# Nanobody design against a Prevotella amnii SprT-like protein

The binder, a nanobody, covered a mostly helical surface of the SprT-like domain-containing protein from Prevotella amnii. Hydrophobic side chains lined this surface, bordered by an acidic loop and basic residues. Every structure and binding effect here was computed, and none was measured.

Target sequence: MIASVSYIEESFKKYNHQIFDDCLPIPVIKLSRAKTRLGQMAYKRKVRLGHIEYYDFRISISTAYDLLQDALDDVIIHEMIHYYIAYKGIRDSSAHGKIFRSLMSVVNTRHGRHVSVSVKQRNLKEMVEP

Starting design: QVQLQESGGGLVQAGGSLRLSCAASGSIIFIPDTGWYRQAPGKQRELLASIKVFGRTNYADSVKDRFTISRDNAKNTVYLQINSLKPEDTAVYYCNSGAFDPDGSTSDYWGQGTQVTVSS

Predicted structure:
Amino acid sequence: MIASVSYIEESFKKYNHQIFDDCLPIPVIKLSRAKTRLGQMAYKRKVRLGHIEYYDFRISISTAYDLLQDALDDVIIHEMIHYYIAYKGIRDSSAHGKIFRSLMSVVNTRHGRHVSVSVKQRNLKEMVEP
Amino acid sequence: QVQLQESGGGLVQAGGSLRLSCAASGSIIFIPDTGWYRQAPGKQRELLASIKVFGRTNYADSVKDRFTISRDNAKNTVYLQINSLKPEDTAVYYCNSGAFDPDGSTSDYWGQGTQVTVSS
């Protein structure tokens, strides 16, 4: 399966309901051609009235590979975890810090997912359509 | 040593309010699923309220109109607001949280409790 905006949006809505208790607004969904980064979550921040505001959330998914559906969905969910952390204003020790890894563990354990921190070349081979 | 610490208990007159806090100490930097319980002398511990990792809440029927559970992820703290207190709310209040280790295992943590005493 090659990612499309409509598929990512439908998957986002499904997993937002099933995993994230419907707490995430639909972000701007984009496609990329990146070969090493399968997904990305981006946002902007500004200082307003003494508070930091996070806005313009975007999730981008690569179209460089024909992924197994479960592998593509795990990439989308990975970016949704980043989105949750940023949207809620949570400070983590790094992009894949203790909070990210704890949430990833909850998602994998409770919802039978295989979200990972990174994709190595051998793991990518297992993620693509034969 | 990792511990959950309850605070905010005390003596209060009937009709009053308290805000109980459950804060992680030590190496815990995130409290995923958290429940508030109470135990009065001679009674079994009862679940009052819970909050799931992503924010879904549940309440016991006996308290759903008076108690509110909430989470502040920035402070790694879960609160229980307890309003319109009655003498029968007198108990030790405990928080419980399932913290996840980096290997994906779950550890079940309890605080030591905070006493709530409601006088008439």
């Amino acid at each position: 399966m090659i990612a499309s905006v409509s598929y990512i949006e439908e998957s986002f809505k499904k997993y937002n309901h099933q995993i994230f208790d419907d707490c995430l607004p639909i972000p701007v969904i984009k496609l990329s051609r990146a070969k090493t980064r399968l997904g990305q979550m981006a946002y902007k921040r500004k200082v307003r009235l003494g508070h930091i505001e996070y806005y313009d959330f975007r999730i981008s998914i690569s179209t460089a590979y024909d992924l197994l559906q479960d592998a593509l969905d795990d990439v989308i969910i990975h970016e949704m975890i980043h989105y949750y952390i940023a949207y809620k204003g949570i400070r983590d020790s790094s992009a894949h810090g203790k909070i990210f890894r704890s949430l990833m563990s909850v998602v994998n354990t409770r919802h039978g997912r295989h979200v990972s921190v990174s994709v190595k070349q051998r793991n990518l081979k297992e993620m693509v359509e034969p | 040593q990792v511990q959950l610490q309850e605070s905010g208990g005390g003596l209060v007159q009937a009709g009053g309010s308290l805000r109980l806090s459950c804060a992680a100490s030590g190496s815990i930097i995130f409290i995923p699923d958290t429940g508030w319980y109470r135990q009065a002398p001679g009674k079994q511990r009862e679940l009052l309220a819970s909050i799931k990792v992503f924010g879904r809440t549940n309440y016991a029927d006996s308290v759903k109109d008076r108690f509110t559970i909430s989470r502040d992820n920035a402070k790694n703290t879960v609160y229980l607001q307890i309003n319109s207190l009655k003498p029968e709310d007198t108990a030790v209040y405990y928080c419980n949280s399932g913290a996840f280790d980096p290997d994906g295992s779950t550890s079940d943590y309890w605080g030591q409790g905070t006493q709530v005493t409601v006088s008439s």

Numbering runs sequentially along each chain, rather than following an antibody scheme. Each mutant was made from, and compared with, the best design up to that point, called the working design.

## 1. F30I

In CDR1, F30 rested against target I99 and L103. The predicted call on F30I was worse, and the starting design stayed. Isoleucine kept I99 but missed L103, perhaps because it had less reach than the ring.

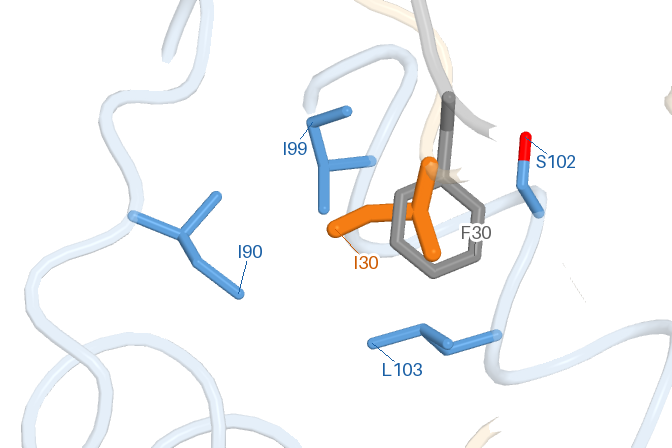
F30I near target I99 and L103, with the old side chain gray, the new one orange and target residues blue. Dashes in these pictures mark polar contacts in a single prediction; the description keeps to bonds found in a majority of the models.

## 2. K52R, V53L, F100K and P102S

In CDR2, K52 grazed target D21, while V53 skimmed target Y84, L103, V106 and R110. In CDR3, F100 lay against target V106 and P102 had no stable contact. With all four changes, the modelled hold was tighter, and this became the working design.

R52 formed a salt bridge with D21 and L53 settled against V106, while binder K100 and S102 made no lasting contact. Elsewhere, binder I29 reached target S102 and binder R56 paired with target D22. Better charge pairing and packing were plausible causes, but this mutant could not separate them.

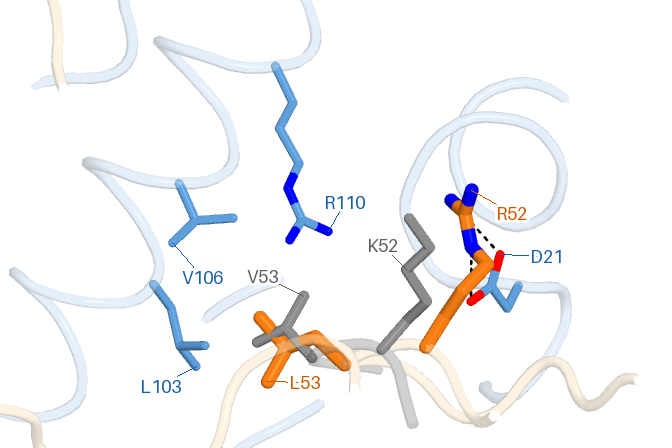
V53L and K52R with target D21, L103, V106 and R110.

## 3. I29V and S102D

I29 in CDR1 touched target K98, I99 and S102, whereas the binder's own S102 had no steady partner. The double mutant was predicted to bind about as tightly as the working design, and was not kept. V29 lost only K98, and D102 found no partner, suggesting that little of importance had moved.

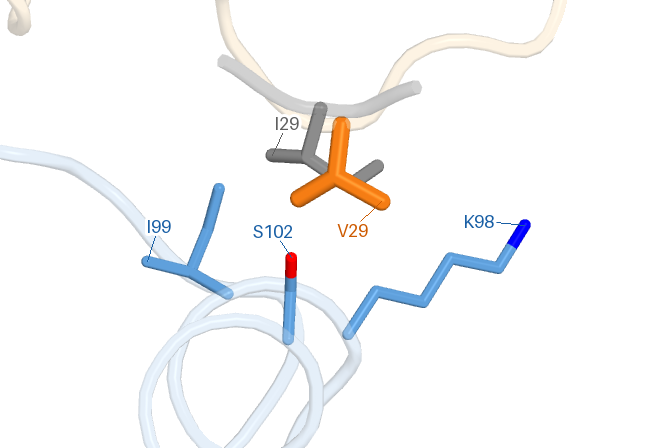
I29V beside target K98, I99 and S102.

## 4. R52Y

Binder R52 lay against target D21 in a salt bridge. In the prediction, R52Y seemed to hurt binding badly, and it was dropped. No reliable binding arrangement emerged. Tyrosine cannot supply a positive charge to the aspartate, and its rigid ring may also have fitted poorly.

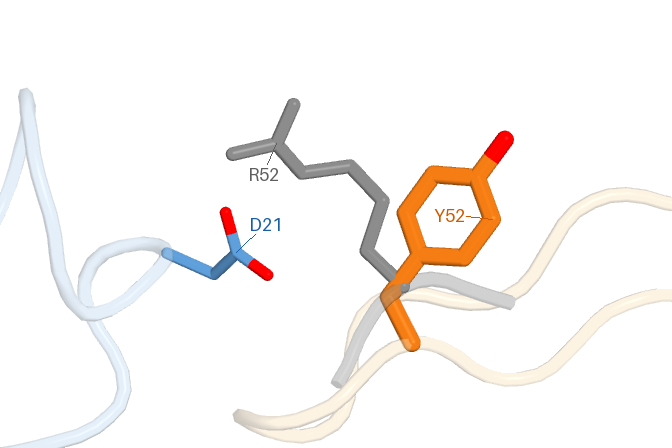
R52Y next to target D21.

## 5. F54I

F54 in CDR2 nestled among target I19, F20, D21, Y84 and L103. Relative to the working design, F54I was expected to bind far worse, so phenylalanine stayed. The mutant could not be placed with confidence. Hydrophobicity alone apparently fell short in a pocket that may have needed a broad, flat ring.

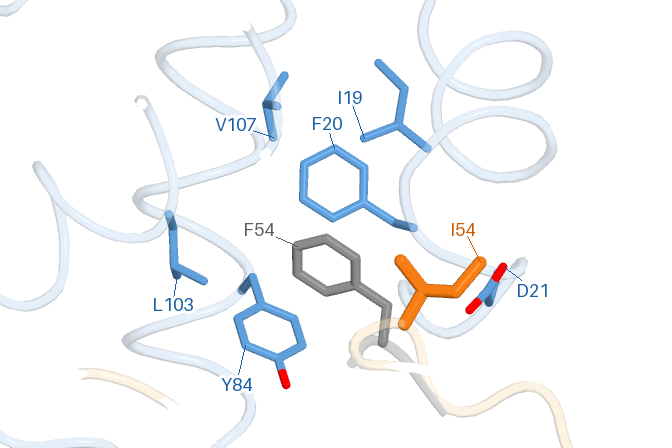
F54I overlaid on the earlier pose, among target I19, F20, D21, Y84, L103 and V107.

## 6. I29V and F30I

Binder I29 touched target K98, I99 and S102, and F30 now leaned on target L103. The computed call on the pair was better, and it became the working design.

V29 retained the same partners, while I30 switched to I99. F30I had scored worse alone in the starting design, and I29V had made no difference alongside S102D. Their effect therefore seemed to depend on each other or on the changes from mutant 2, though the contacts did not show how.

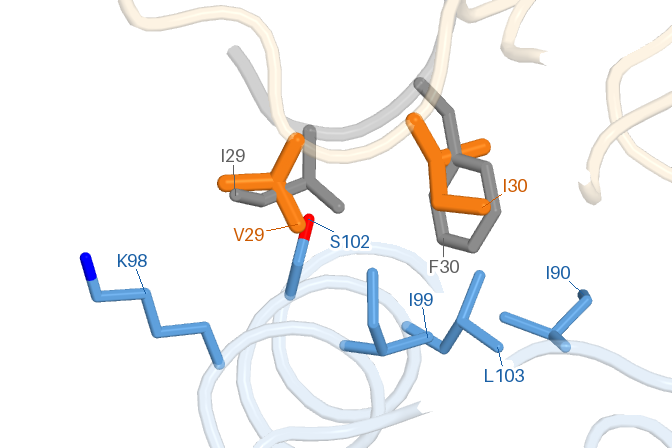
I29V and F30I with target I90, K98, I99, S102 and L103.

## 7. D33Q

D33 in CDR1 formed a salt bridge with target R110. With D33Q, the predicted hold was much looser, and the change was discarded.

Q33 still hydrogen-bonded to R110, binder P32 gained contact with target V106, and binder R52 no longer sat near the like charge of R110. None of this compensated, suggesting that the negative charge at position 33 mattered.

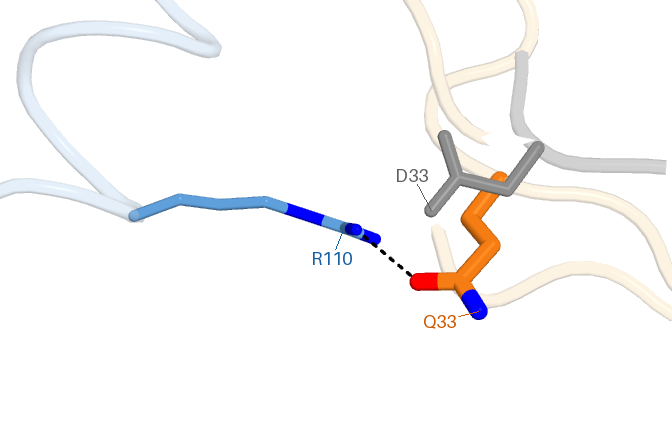
D33Q opposite target R110.

## 8. G55Y

G55 in CDR2 only brushed target D21. Taken alone, G55Y was predicted to bind far less tightly than the working design, which stayed. The model gave no dependable complex. A bulky ring may have crowded the target, or the loop may have needed the backbone freedom of glycine.

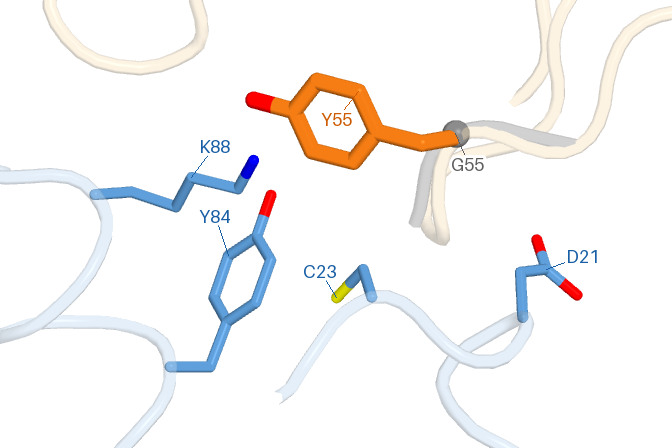
G55Y overlaid on the earlier pose, near target D21, C23, Y84 and K88.

## 9. L53V

Binder L53 sat against target L103 and V106. Returning it to valine seemed to hurt modelled binding, so leucine remained. V53 made only glancing contact with target Y84, L103, V106 and R110. Leucine's extra length probably closed a gap, supporting a role for V53L in mutant 2.

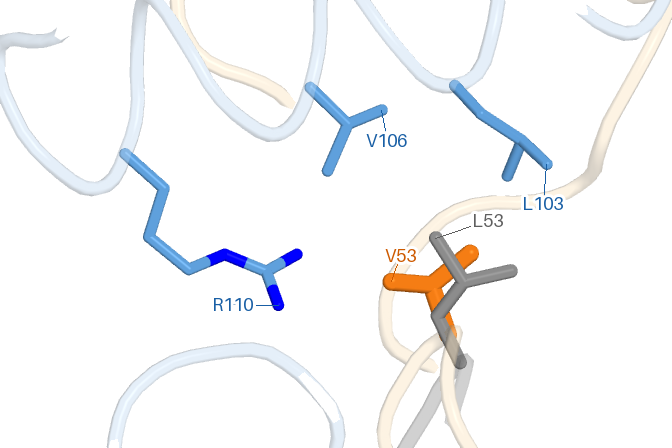
L53V facing target L103, V106 and R110.

## 10. P32L

P32 in CDR1 had no persistent contact with the target. P32L was expected to bind far better than the working design, and replaced it.

L32 packed against target V106. Binder K100 now touched target S102 and hydrogen-bonded to target S105, and framework A74 met target I90. Binder V29 lost target S102, binder I30 lost target I99, and binder R52 no longer lay close to target R110. Leucine likely covered exposed hydrophobic surface, and removing proline may have let the binder reseat.

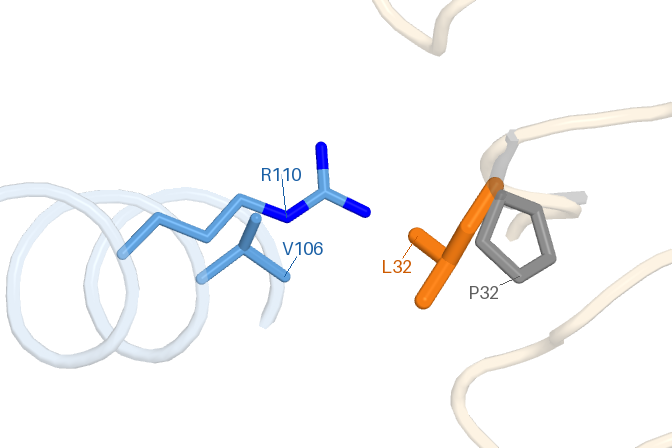
P32L beside target V106 and R110.

## 11. R56A

R56 in CDR2 engaged target D21 through packing, a salt bridge and a backbone hydrogen bond. The predicted call on R56A was no real difference, and arginine stayed. Alanine lost the salt bridge but preserved the rest. The charge seemed dispensable, perhaps because R52 already paired with D21.

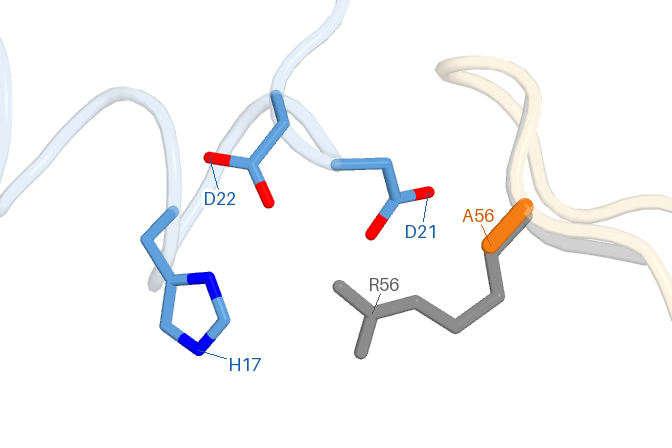
R56A near target H17, D21 and D22.

## 12. D33A and R52F

Binder D33 and R52 formed salt bridges with target R110 and D21, respectively. Changing both made the computed hold much looser, and neither change was kept.

A33 had no stable partner and F52 scarcely reached D21. Binder L32, F54 and N73 lost their contacts with target V106, V107 and Y84, respectively, although binder I30 gained target S102. Losing both charge pairs was the likely cause, with each one's share unknown.

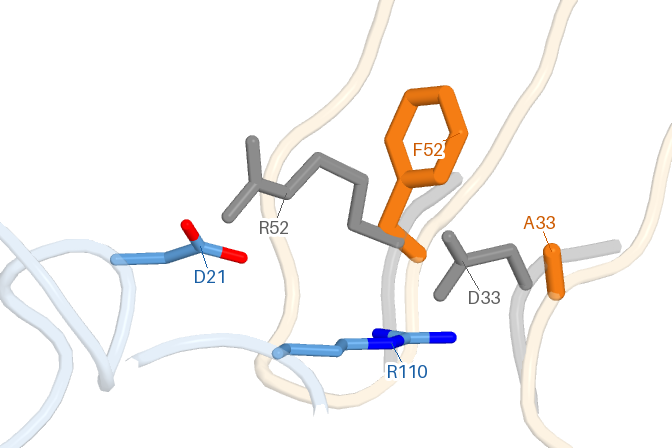
R52F and D33A with target D21 and R110.

## 13. V29H, L32Y, R52K and L53Q

Binder V29 touched target K98 and I99, L32 covered target V106, R52 paired with target D21, and L53 met target L103. The combined mutant was predicted to bind far less tightly, and was set aside.

It yielded no trustworthy placement. Lysine conserved the charge, but the other changes put polar groups at hydrophobic contacts, which may have been costly. No single change could be blamed.

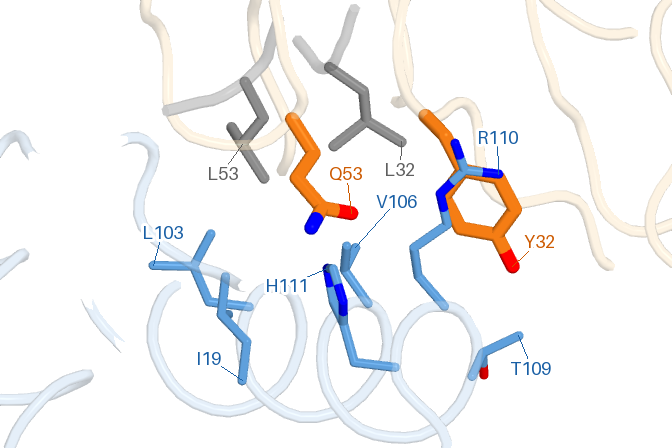
L53Q and L32Y near target I19, L103, V106, T109, R110 and H111.

## 14. L53H

Binder L53 rested on target L103. L53H seemed to hurt predicted binding severely, and leucine was retained. The binding geometry was left uncertain. A polar, rigid ring probably suited this hydrophobic spot even less than the short valine had.

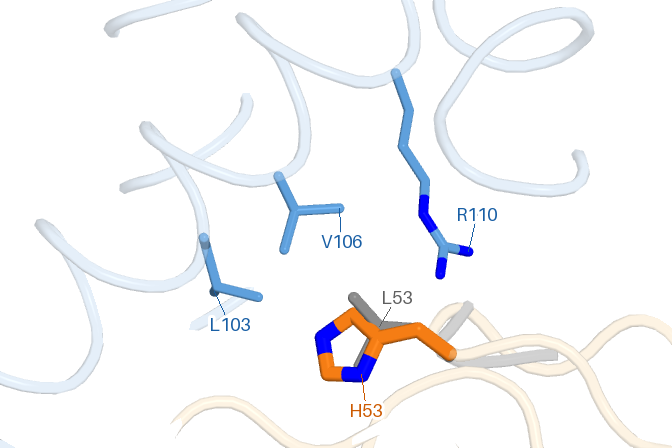
L53H facing target L103, V106 and R110.

## 15. D33S, F54S, R56A and S102T

Binder D33 paired with target R110, F54 filled its pocket, now including target V107, and R56 held target D21. Binder S102 grazed target K98. Relative to the working design, this mutant was expected to bind far worse, and it was dropped.

No convincing complex formed in the model. Since R56A alone had been tolerated, earlier mutants pointed to the lost D33 charge and F54 ring, though neither serine was tested separately.

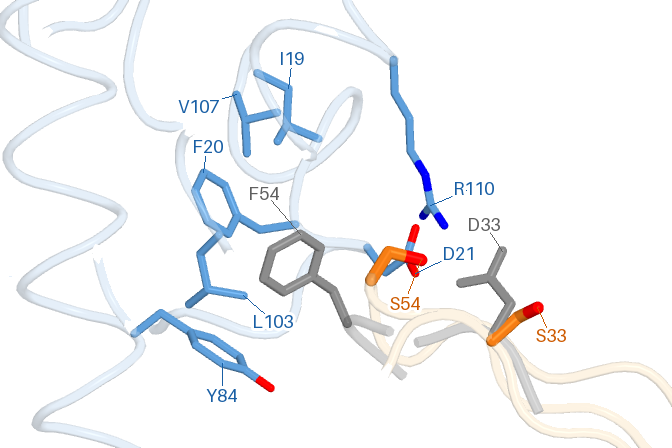
F54S and D33S overlaid on the earlier pose, with target I19, F20, D21, Y84, L103, V107 and R110.

## 16. F54Y and R56K

Binder F54 sat among target I19, F20, D21, Y84, L103 and V107, with binder R56 bonded to D21. The predicted call on the pair was far worse, leaving the working design unchanged.

The mutant's position on the target was unresolved. Given that position 56 had accepted alanine, the likelier cause was a tyrosine hydroxyl crowding a largely nonpolar pocket, but the pairing left this unproven.

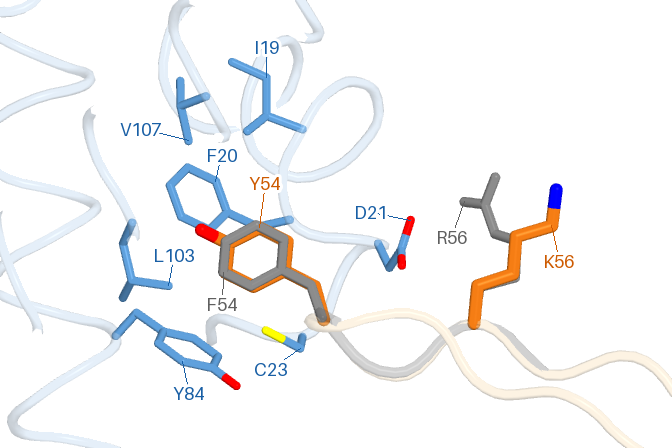
F54Y and R56K overlaid on the earlier pose, with target I19, F20, D21, C23, Y84, L103 and V107.

## What the predictions favored

The best design was mutant 10, carrying I29V, F30I, P32L, K52R, V53L, F100K and P102S. It was predicted to bind far better than the start, with a confidently modelled interface.

Final design: QVQLQESGGGLVQAGGSLRLSCAASGSIVIILDTGWYRQAPGKQRELLASIRLFGRTNYADSVKDRFTISRDNAKNTVYLQINSLKPEDTAVYYCNSGAKDSDGSTSDYWGQGTQVTVSS

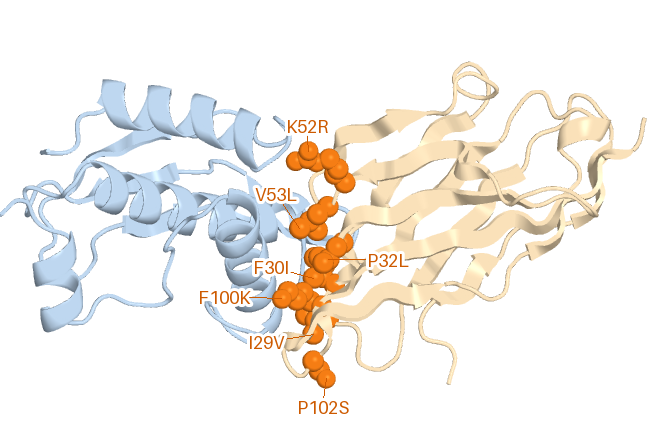
The final complex, with the target pale blue, the binder pale orange and side chains that differ from the start as orange spheres.

The predictions favored a hydrophobic center flanked by charge pairs. The center needed phenylalanine at binder position 54, in the pocket around target F20 and Y84, and leucines at 53 and 32 against target L103 and V106. On the flanks, binder D33 answered target R110 and binder R52 answered target D21.

Binder V29, K100, N73 and A74 supplied further contacts whose individual worth was not isolated. Position 56 kept its backbone hydrogen bond without needing a long side chain, and the preference at 30 depended on context.

The predictions argued against removing the charge at 33 or 52, replacing the phenylalanine at 54, putting a shorter or polar residue at 53, or trading glycine 55 for a bulky ring.